Substitutions in a minibinder designed against RNA polymerase subunit alpha

The target was DNA-directed RNA polymerase subunit alpha from Bacteroidota, possibly a single domain of it.

Target sequence: MEDLDLSVRAFNCLKAAKINSLSELVQYEQEDLMKFRNFGQKSLAEIEQVLTERGLHFGMDLQKLGIDPSEF

Starting binder sequence: SPEREEALFILADLYFDILNAAVSGGEPLADIRQTHRNYMRMSRRAFRRGRISDAVWRFVRRRSRRLRRRIRRRANQ

Computed backbone of the complex, before any changes:
């Protein structure tokens, strides 16, 4: 039940910010998202929990891996 | 690189887990369909441009087929 709730909240945050992929989302620092996406601190902490379970985090430098967030 | 390939799989896998949760959680199907369609358009373009491997693209298509079946099942309730 908790995992479902957190994942639904992650979906709603992606939808509200018009972010279509996690690669786009994780490139942002949490601080930057708070400035530009109408994200609240609680919502971002919940999304970070979902990310952390898979070894992801805000502020990832995906371009060092050759991943362009605009393309995937 | 193996690190890049693993990252692409993790990102795609979690993305589809989130969409599946939205289906189970009763989120509007129109919103789920729109999000899914945009992701598939982006991913197909990345594949055609050589930005993601055959294996990643096959994985994405497989997850997409499963998600569509779940959406259809809920739509028919």
């Amino acid at each position: 039940m908790e995992d479902l709730d957190l994942s639904v909240r992650a979906f709603n945050c992606l939808k509200a910010a018009k972010i279509n992929s996690l690669s786009e989302l994780v490139q942002y620092e949490q601080e930057d998202l708070m400035k530009f996406r109408n994200f609240g601190q609680k919502s971002l902490a919940e999304i970070e929990q979902v990310l952390t379970e898979r070894g992801l985090h805000f502020g990832m430098d995906l371009q060092k891996l050759g991943i362009d967030p605009s393309e995937f | 690189s193996p690190e890049r390939e693993e990252a692409l799989f993790i990102l795609a896998d979690l993305y589809f887990d989130i969409l599946n949760a939205a289906v189970s959680g009763g989120e509007p199907l129109a919103d789920i369909r729109q999000t899914h369609r945009n992701y598939m358009r982006m991913s197909r373009r990345a594949f055609r441009r050589g930005r993601i491997s055959d294996a990643v693209w096959r994985f994405v298509r497989r997850r997409s087929r499963r998600l569509r079946r779940r959406i259809r099942r809920r739509a028919n309730q």

All structures and effects on binding were predicted by evaluating computer-generated interfaces, and none was measured.

The first mutant of the binder, p.Tyr39Glu, was strongly disfavored by the calculation relative to the starting design, which served as the reference. Tyr39, in the binder's second helix, had rested against target Ser21 and Phe72, whereas the mutant could not be placed reliably. Exchanging an aromatic ring for a carboxylate probably deprived Phe72 of nonpolar cover.

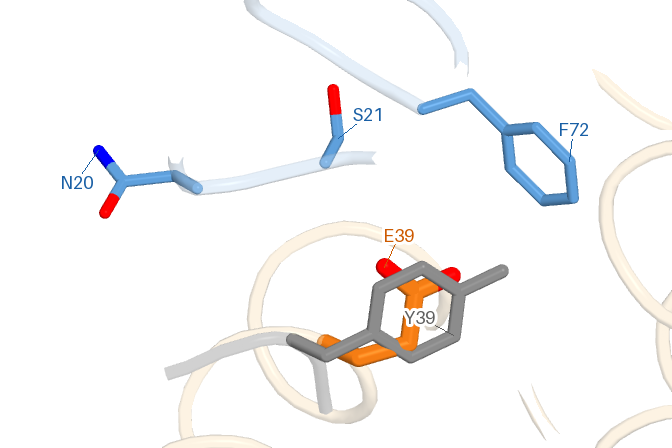
Binder p.Tyr39Glu near target Ser21 and Phe72, with the old side chain gray, the new one orange and target residues blue. The close-ups each come from a single predicted structure, whose polar contacts are dashed; the text counts only contacts that most of the models share.

The substitution p.Glu27Tyr was predicted to weaken binding greatly. From a binder loop, Glu27 had touched target Val8 and Phe11 and hydrogen-bonded to Asn12. No dependable complex emerged with tyrosine, whose rigid ring may suit this partly polar site less than a flexible acid does.

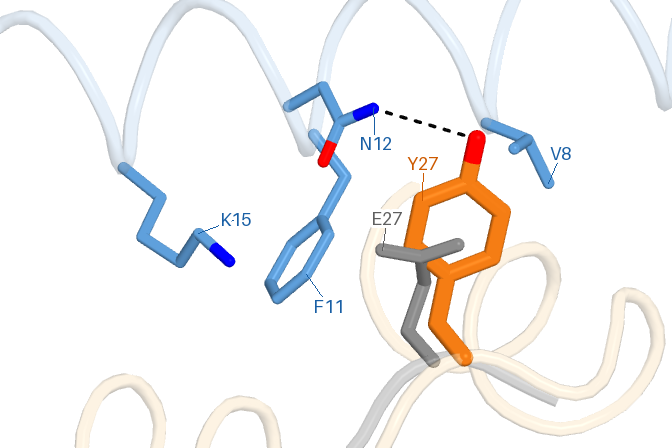
Binder p.Glu27Tyr with target Val8, Phe11, Asn12 and Lys15.

With p.Leu11Ile and p.Ala22Gly together, the binder was far less likely to bind, by the model. In its first helix, Leu11 had met target Leu22, Ser23 and Leu56, and Ala22 had met target Phe11. The mutant's position was uncertain. Isoleucine branches nearer the backbone and glycine loosens helices, so either could have been responsible.

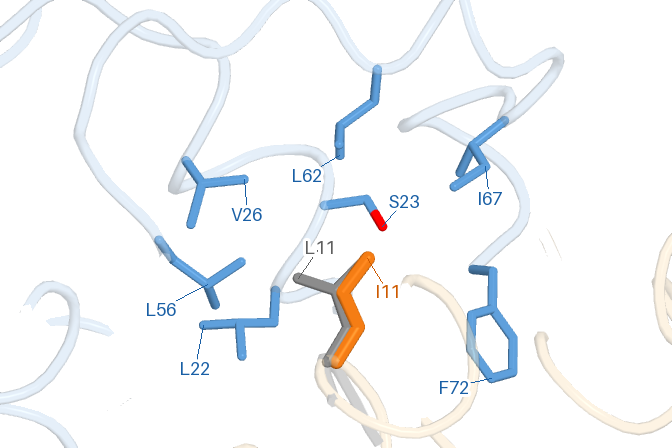
Binder p.Leu11Ile among target Leu22, Ser23 and Leu56.

The pair p.Leu19Tyr and p.Arg51Tyr was much inferior by the score. Leu19, in the binder's first helix, had adjoined target Phe11, and the loop residue Arg51 had formed a salt bridge with target Glu71. Without a trustworthy model, crowding beside Phe11 could not be distinguished from loss of the charge pair.

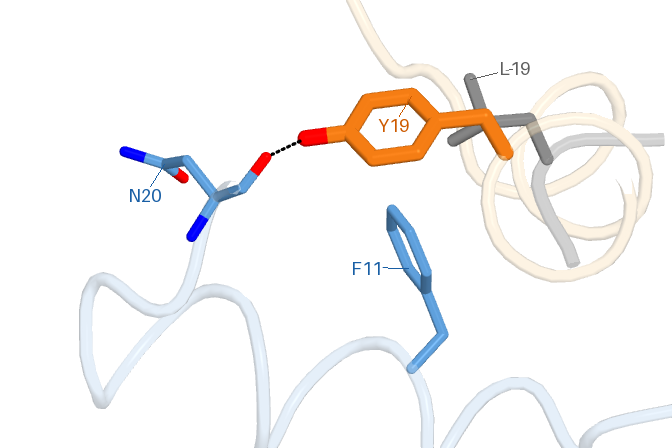
Binder p.Leu19Tyr beside target Phe11 and Asn20.

On introduction of p.Leu11Lys, the modelled interface deteriorated sharply. No reliable arrangement replaced the leucine's contacts with target Leu22, Ser23 and Leu56. A charged amine would presumably be costly to bury in this largely hydrophobic patch.

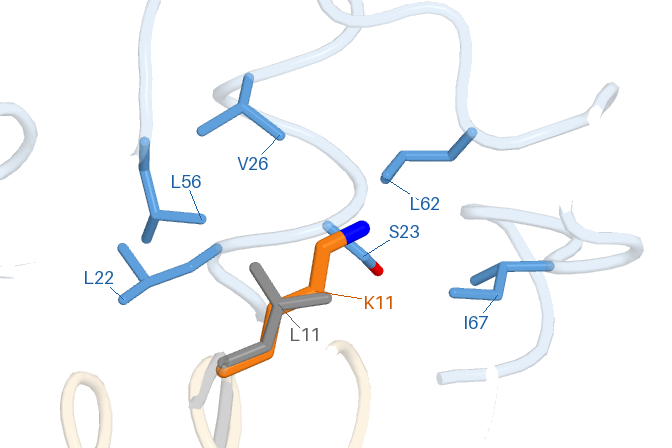
Binder p.Leu11Lys, overlaid on the earlier design's pose, with target Leu22, Ser23 and Leu56.

The calculation heavily disfavored p.Asp17Gly combined with p.Arg51Gln. Binder Asp17, in the first helix, had paired with target Arg54, and binder Arg51 with target Glu71. Neither replacement carries a charge, and the mutant was not docked convincingly. Lost salt bridges or a helix loosened by glycine might account for this.

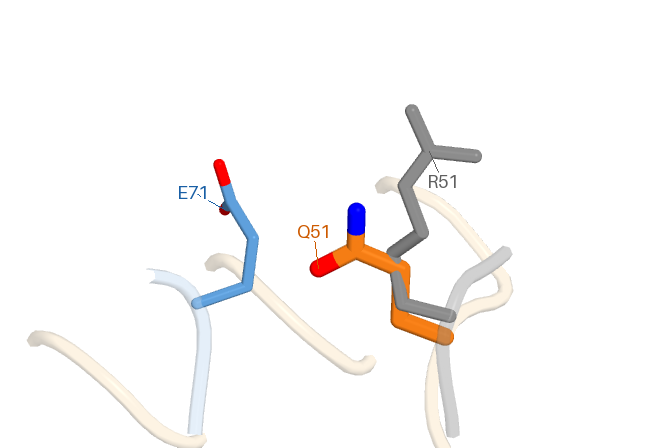
Binder p.Arg51Gln opposite target Glu71.

The mutant bearing p.Leu8Met and p.Thr35Val was inferior by the score. In the binder's first helix, Met8 retained the leucine's contacts with target Ile67 and Phe72. In the second, Val35 kept target Phe11 and also reached Lys15. Elsewhere, binder Arg49 gained a salt bridge to target Glu71, while binder Tyr15 acquired a contact with target Leu14 but lost target Asn20, including a hydrogen bond to its backbone. That loss may have outweighed the gains, though it could not be assigned to either substitution.

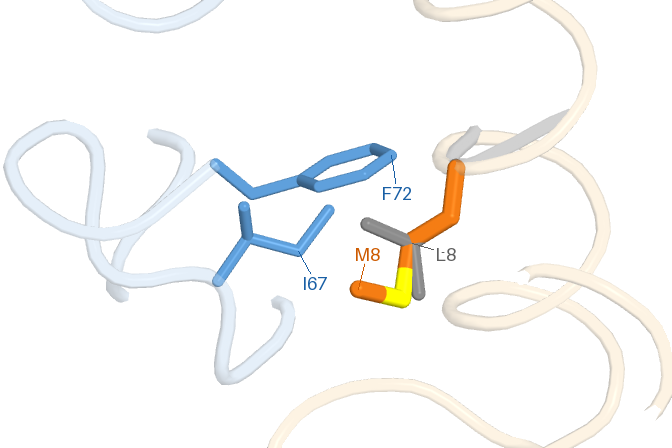
Binder p.Leu8Met against target Ile67 and Phe72.

A large loss of binding was predicted for p.Leu11Ser, which yielded no credible complex. Small, polar serine probably could not fill the space that leucine had occupied between target Leu22 and Leu56.

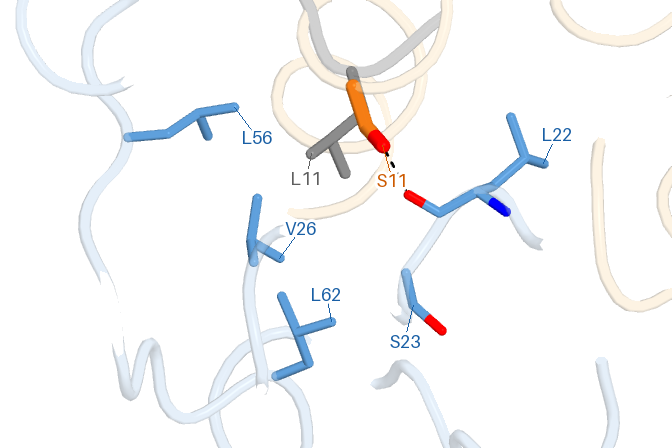
Binder p.Leu11Ser with target Leu22, Ser23 and Leu56.

Together, p.Arg4Leu and p.Leu14Ile made binding much less likely, by the model. Both lay in the binder's first helix. Arg4 had run along target Leu65, Gly66 and Ile67, hydrogen-bonding to the Gly66 backbone, and Leu14 had nestled among target Leu22, Val50, Leu51 and Arg54. The mutant's placement was unresolved. A leucine side chain cannot donate that bond, and isoleucine may fit the pocket poorly, but their effects were not separated.

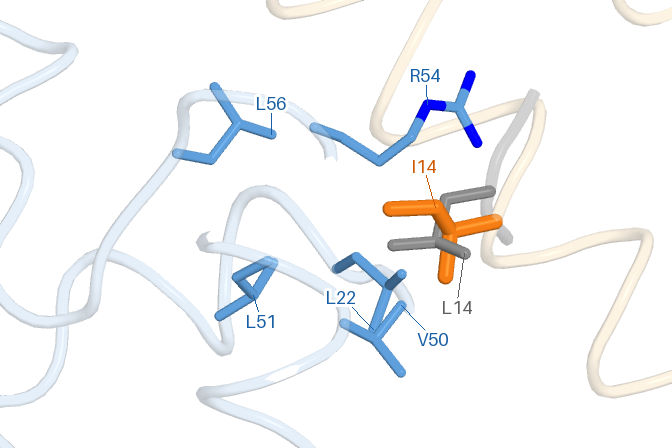
Binder p.Leu14Ile among target Leu22, Val50, Leu51 and Arg54.

The modelled interface deteriorated severely with p.Ala21Tyr. Ala21, late in the binder's first helix, had sat against target Ser7, perhaps too closely to admit a ring. No dependable model was available to confirm this, and the starting design remained the reference.

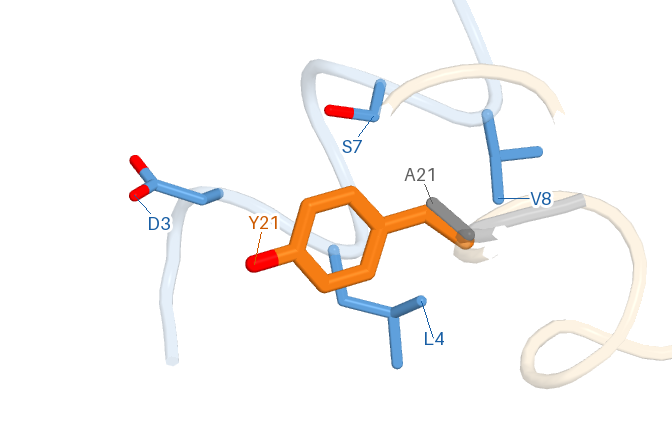
Binder p.Ala21Tyr near target Ser7 and Val8.

The substitution p.Thr35Phe was predicted to strengthen binding, and this mutant became the reference. Threonine had touched only target Phe11, whereas phenylalanine extended to target Leu14 and Lys15 as well. The larger ring plausibly covered nonpolar surface on this target helix that threonine had left open. Binder Glu27 also exchanged its hydrogen bond with target Asn12 for a salt bridge with Lys15, and binder Asn38 gained a hydrogen bond to target Asn20.

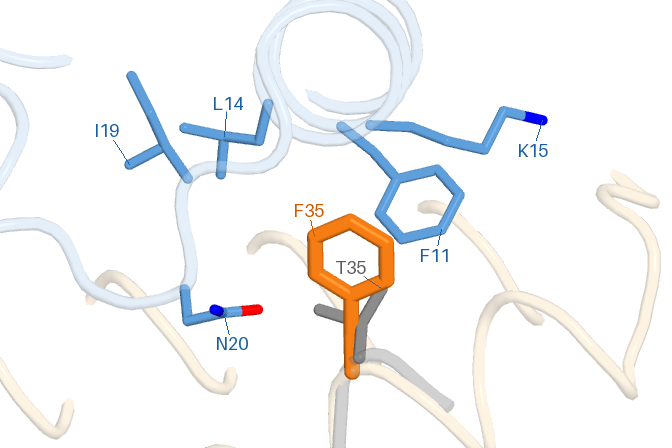
Binder p.Thr35Phe with target Phe11, Leu14 and Lys15.

Against the new reference, p.Ile18Val was disfavored by the calculation. Ile18, in the binder's first helix, had bridged target Ala10, Phe11 and Leu22. Valine, one carbon smaller, kept Ala10 and Phe11 but fell short of Leu22, suggesting that the extra reach mattered.

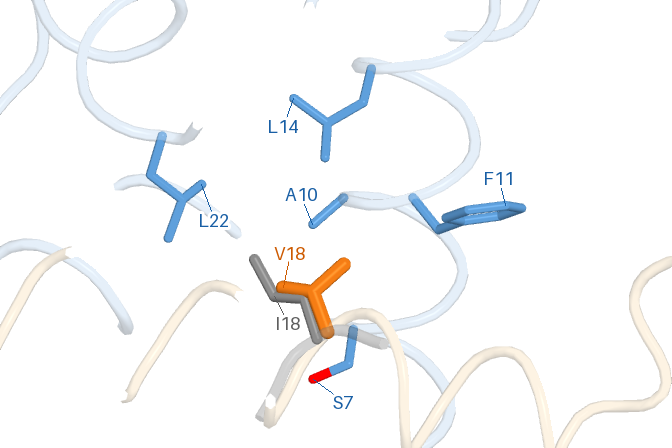
Binder p.Ile18Val facing target Ala10, Phe11 and Leu22.

Binding was predicted to weaken with p.Leu11Gly. Where leucine had engaged target Leu22, Ser23 and Leu56, glycine only grazed Leu22 and Phe72. Binder Leu8 and Ala12 lost target Phe72, and binder Leu14 lost target Leu22. New links from binder Arg4, Glu27 and Met42 to target Glu71, Asn12 and Ser70, respectively, apparently did not repay the hydrophobic loss. The decline was milder than with serine or lysine, but the reference differed, so glycine could not be judged the more suitable residue.

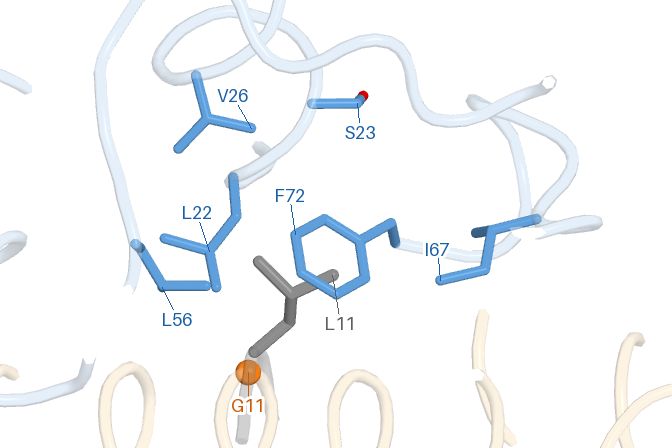
Binder p.Leu11Gly with target Leu22, Ser23, Leu56 and Phe72.

The p.Ala22Tyr mutant was far inferior by the score. Tyrosine preserved the alanine's contact with target Phe11 and added a hydrogen bond to its backbone, and binder Ala21 also came to touch Phe11. However, binder Ile18 lost target Ala10 and Phe11, and binder Tyr15 lost its hydrogen bond to the target Asn20 backbone. The bulky ring seemed to displace the first helix from more valuable contacts.

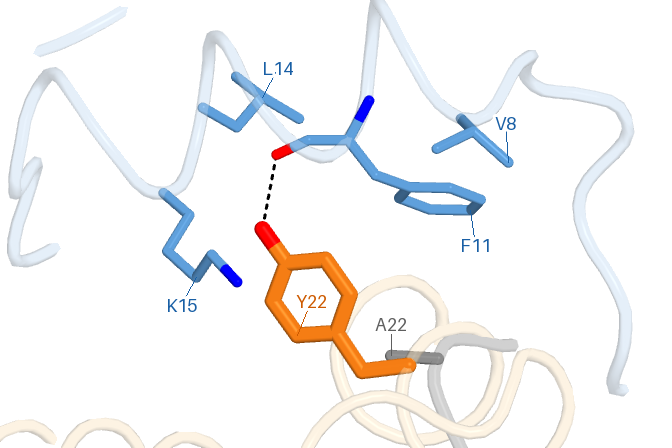
Binder p.Ala22Tyr beside target Val8 and Phe11.

Introduced into the reference containing Phe35, p.Glu27Tyr was again strongly disfavored by the calculation. Tyrosine maintained the contacts with target Val8 and Phe11 and touched Asn12, but the salt bridge to Lys15 disappeared. In both backgrounds glutamate had made a polar interaction with this target helix, which ring contacts apparently could not replace.

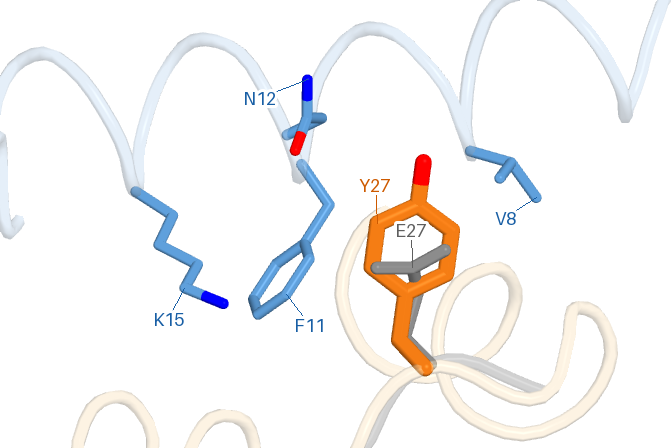
Binder p.Glu27Tyr with target Val8, Phe11, Asn12 and Lys15.

The modelled interface improved with p.Ala7Leu and p.Ile10Val, and both were carried forward. Early in the binder's first helix, Ala7 had merely brushed target Leu65 and Ile67, whereas Leu7 settled against target Met60 and Ile67. Val10 kept the isoleucine's contact with target Leu56, and binder Arg4 lost its close packing with target Gly66. Fuller occupation of a hydrophobic recess was a plausible explanation, although neither substitution was tested alone.

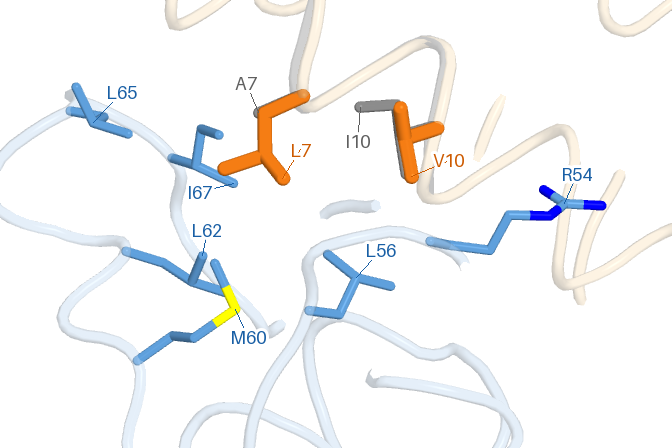
Binder p.Ala7Leu and p.Ile10Val near target Leu56, Met60, Leu65 and Ile67.

The best design overall carried p.Ala7Leu, p.Ile10Val and p.Thr35Phe. It was far superior to the starting design by the score, and its interface was modelled with confidence.

Final binder sequence: SPEREELLFVLADLYFDILNAAVSGGEPLADIRQFHRNYMRMSRRAFRRGRISDAVWRFVRRRSRRLRRRIRRRANQ

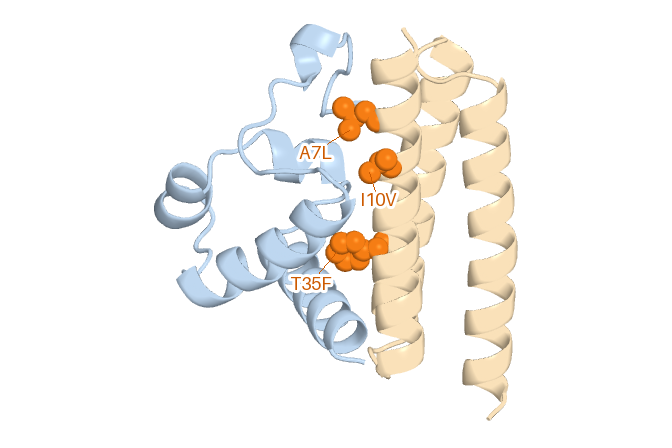
The final complex, with the target pale blue, the binder pale orange and side chains differing from the start shown as orange spheres.

Overall, the predictions favored well-fitted nonpolar side chains on the binder: leucine at position 11 against target Leu22 and Leu56, isoleucine at 18 reaching target Leu22, and Leu7 with Val10 along target Met60, Ile67 and Leu56. Aromatic rings were preferred at binder position 35, over target Phe11, Leu14 and Lys15, and at 39, beside target Phe72.

Among polar groups, the calculations favored an acid at binder position 27, near target Asn12 and Lys15, and preservation of the hydrogen bond from binder Tyr15 to the target Asn20 backbone. Binder Arg4, Leu8, Leu14, Asp17, Leu19 and Arg51 also lined the interface, including salt bridges to target Arg54 and Glu71, but were changed only in pairs, leaving their individual importance uncertain. The predictions argued against charged or very small residues at binder position 11, shortening at 18, an acid at 39, and tyrosine in place of Ala21, Ala22 or Glu27.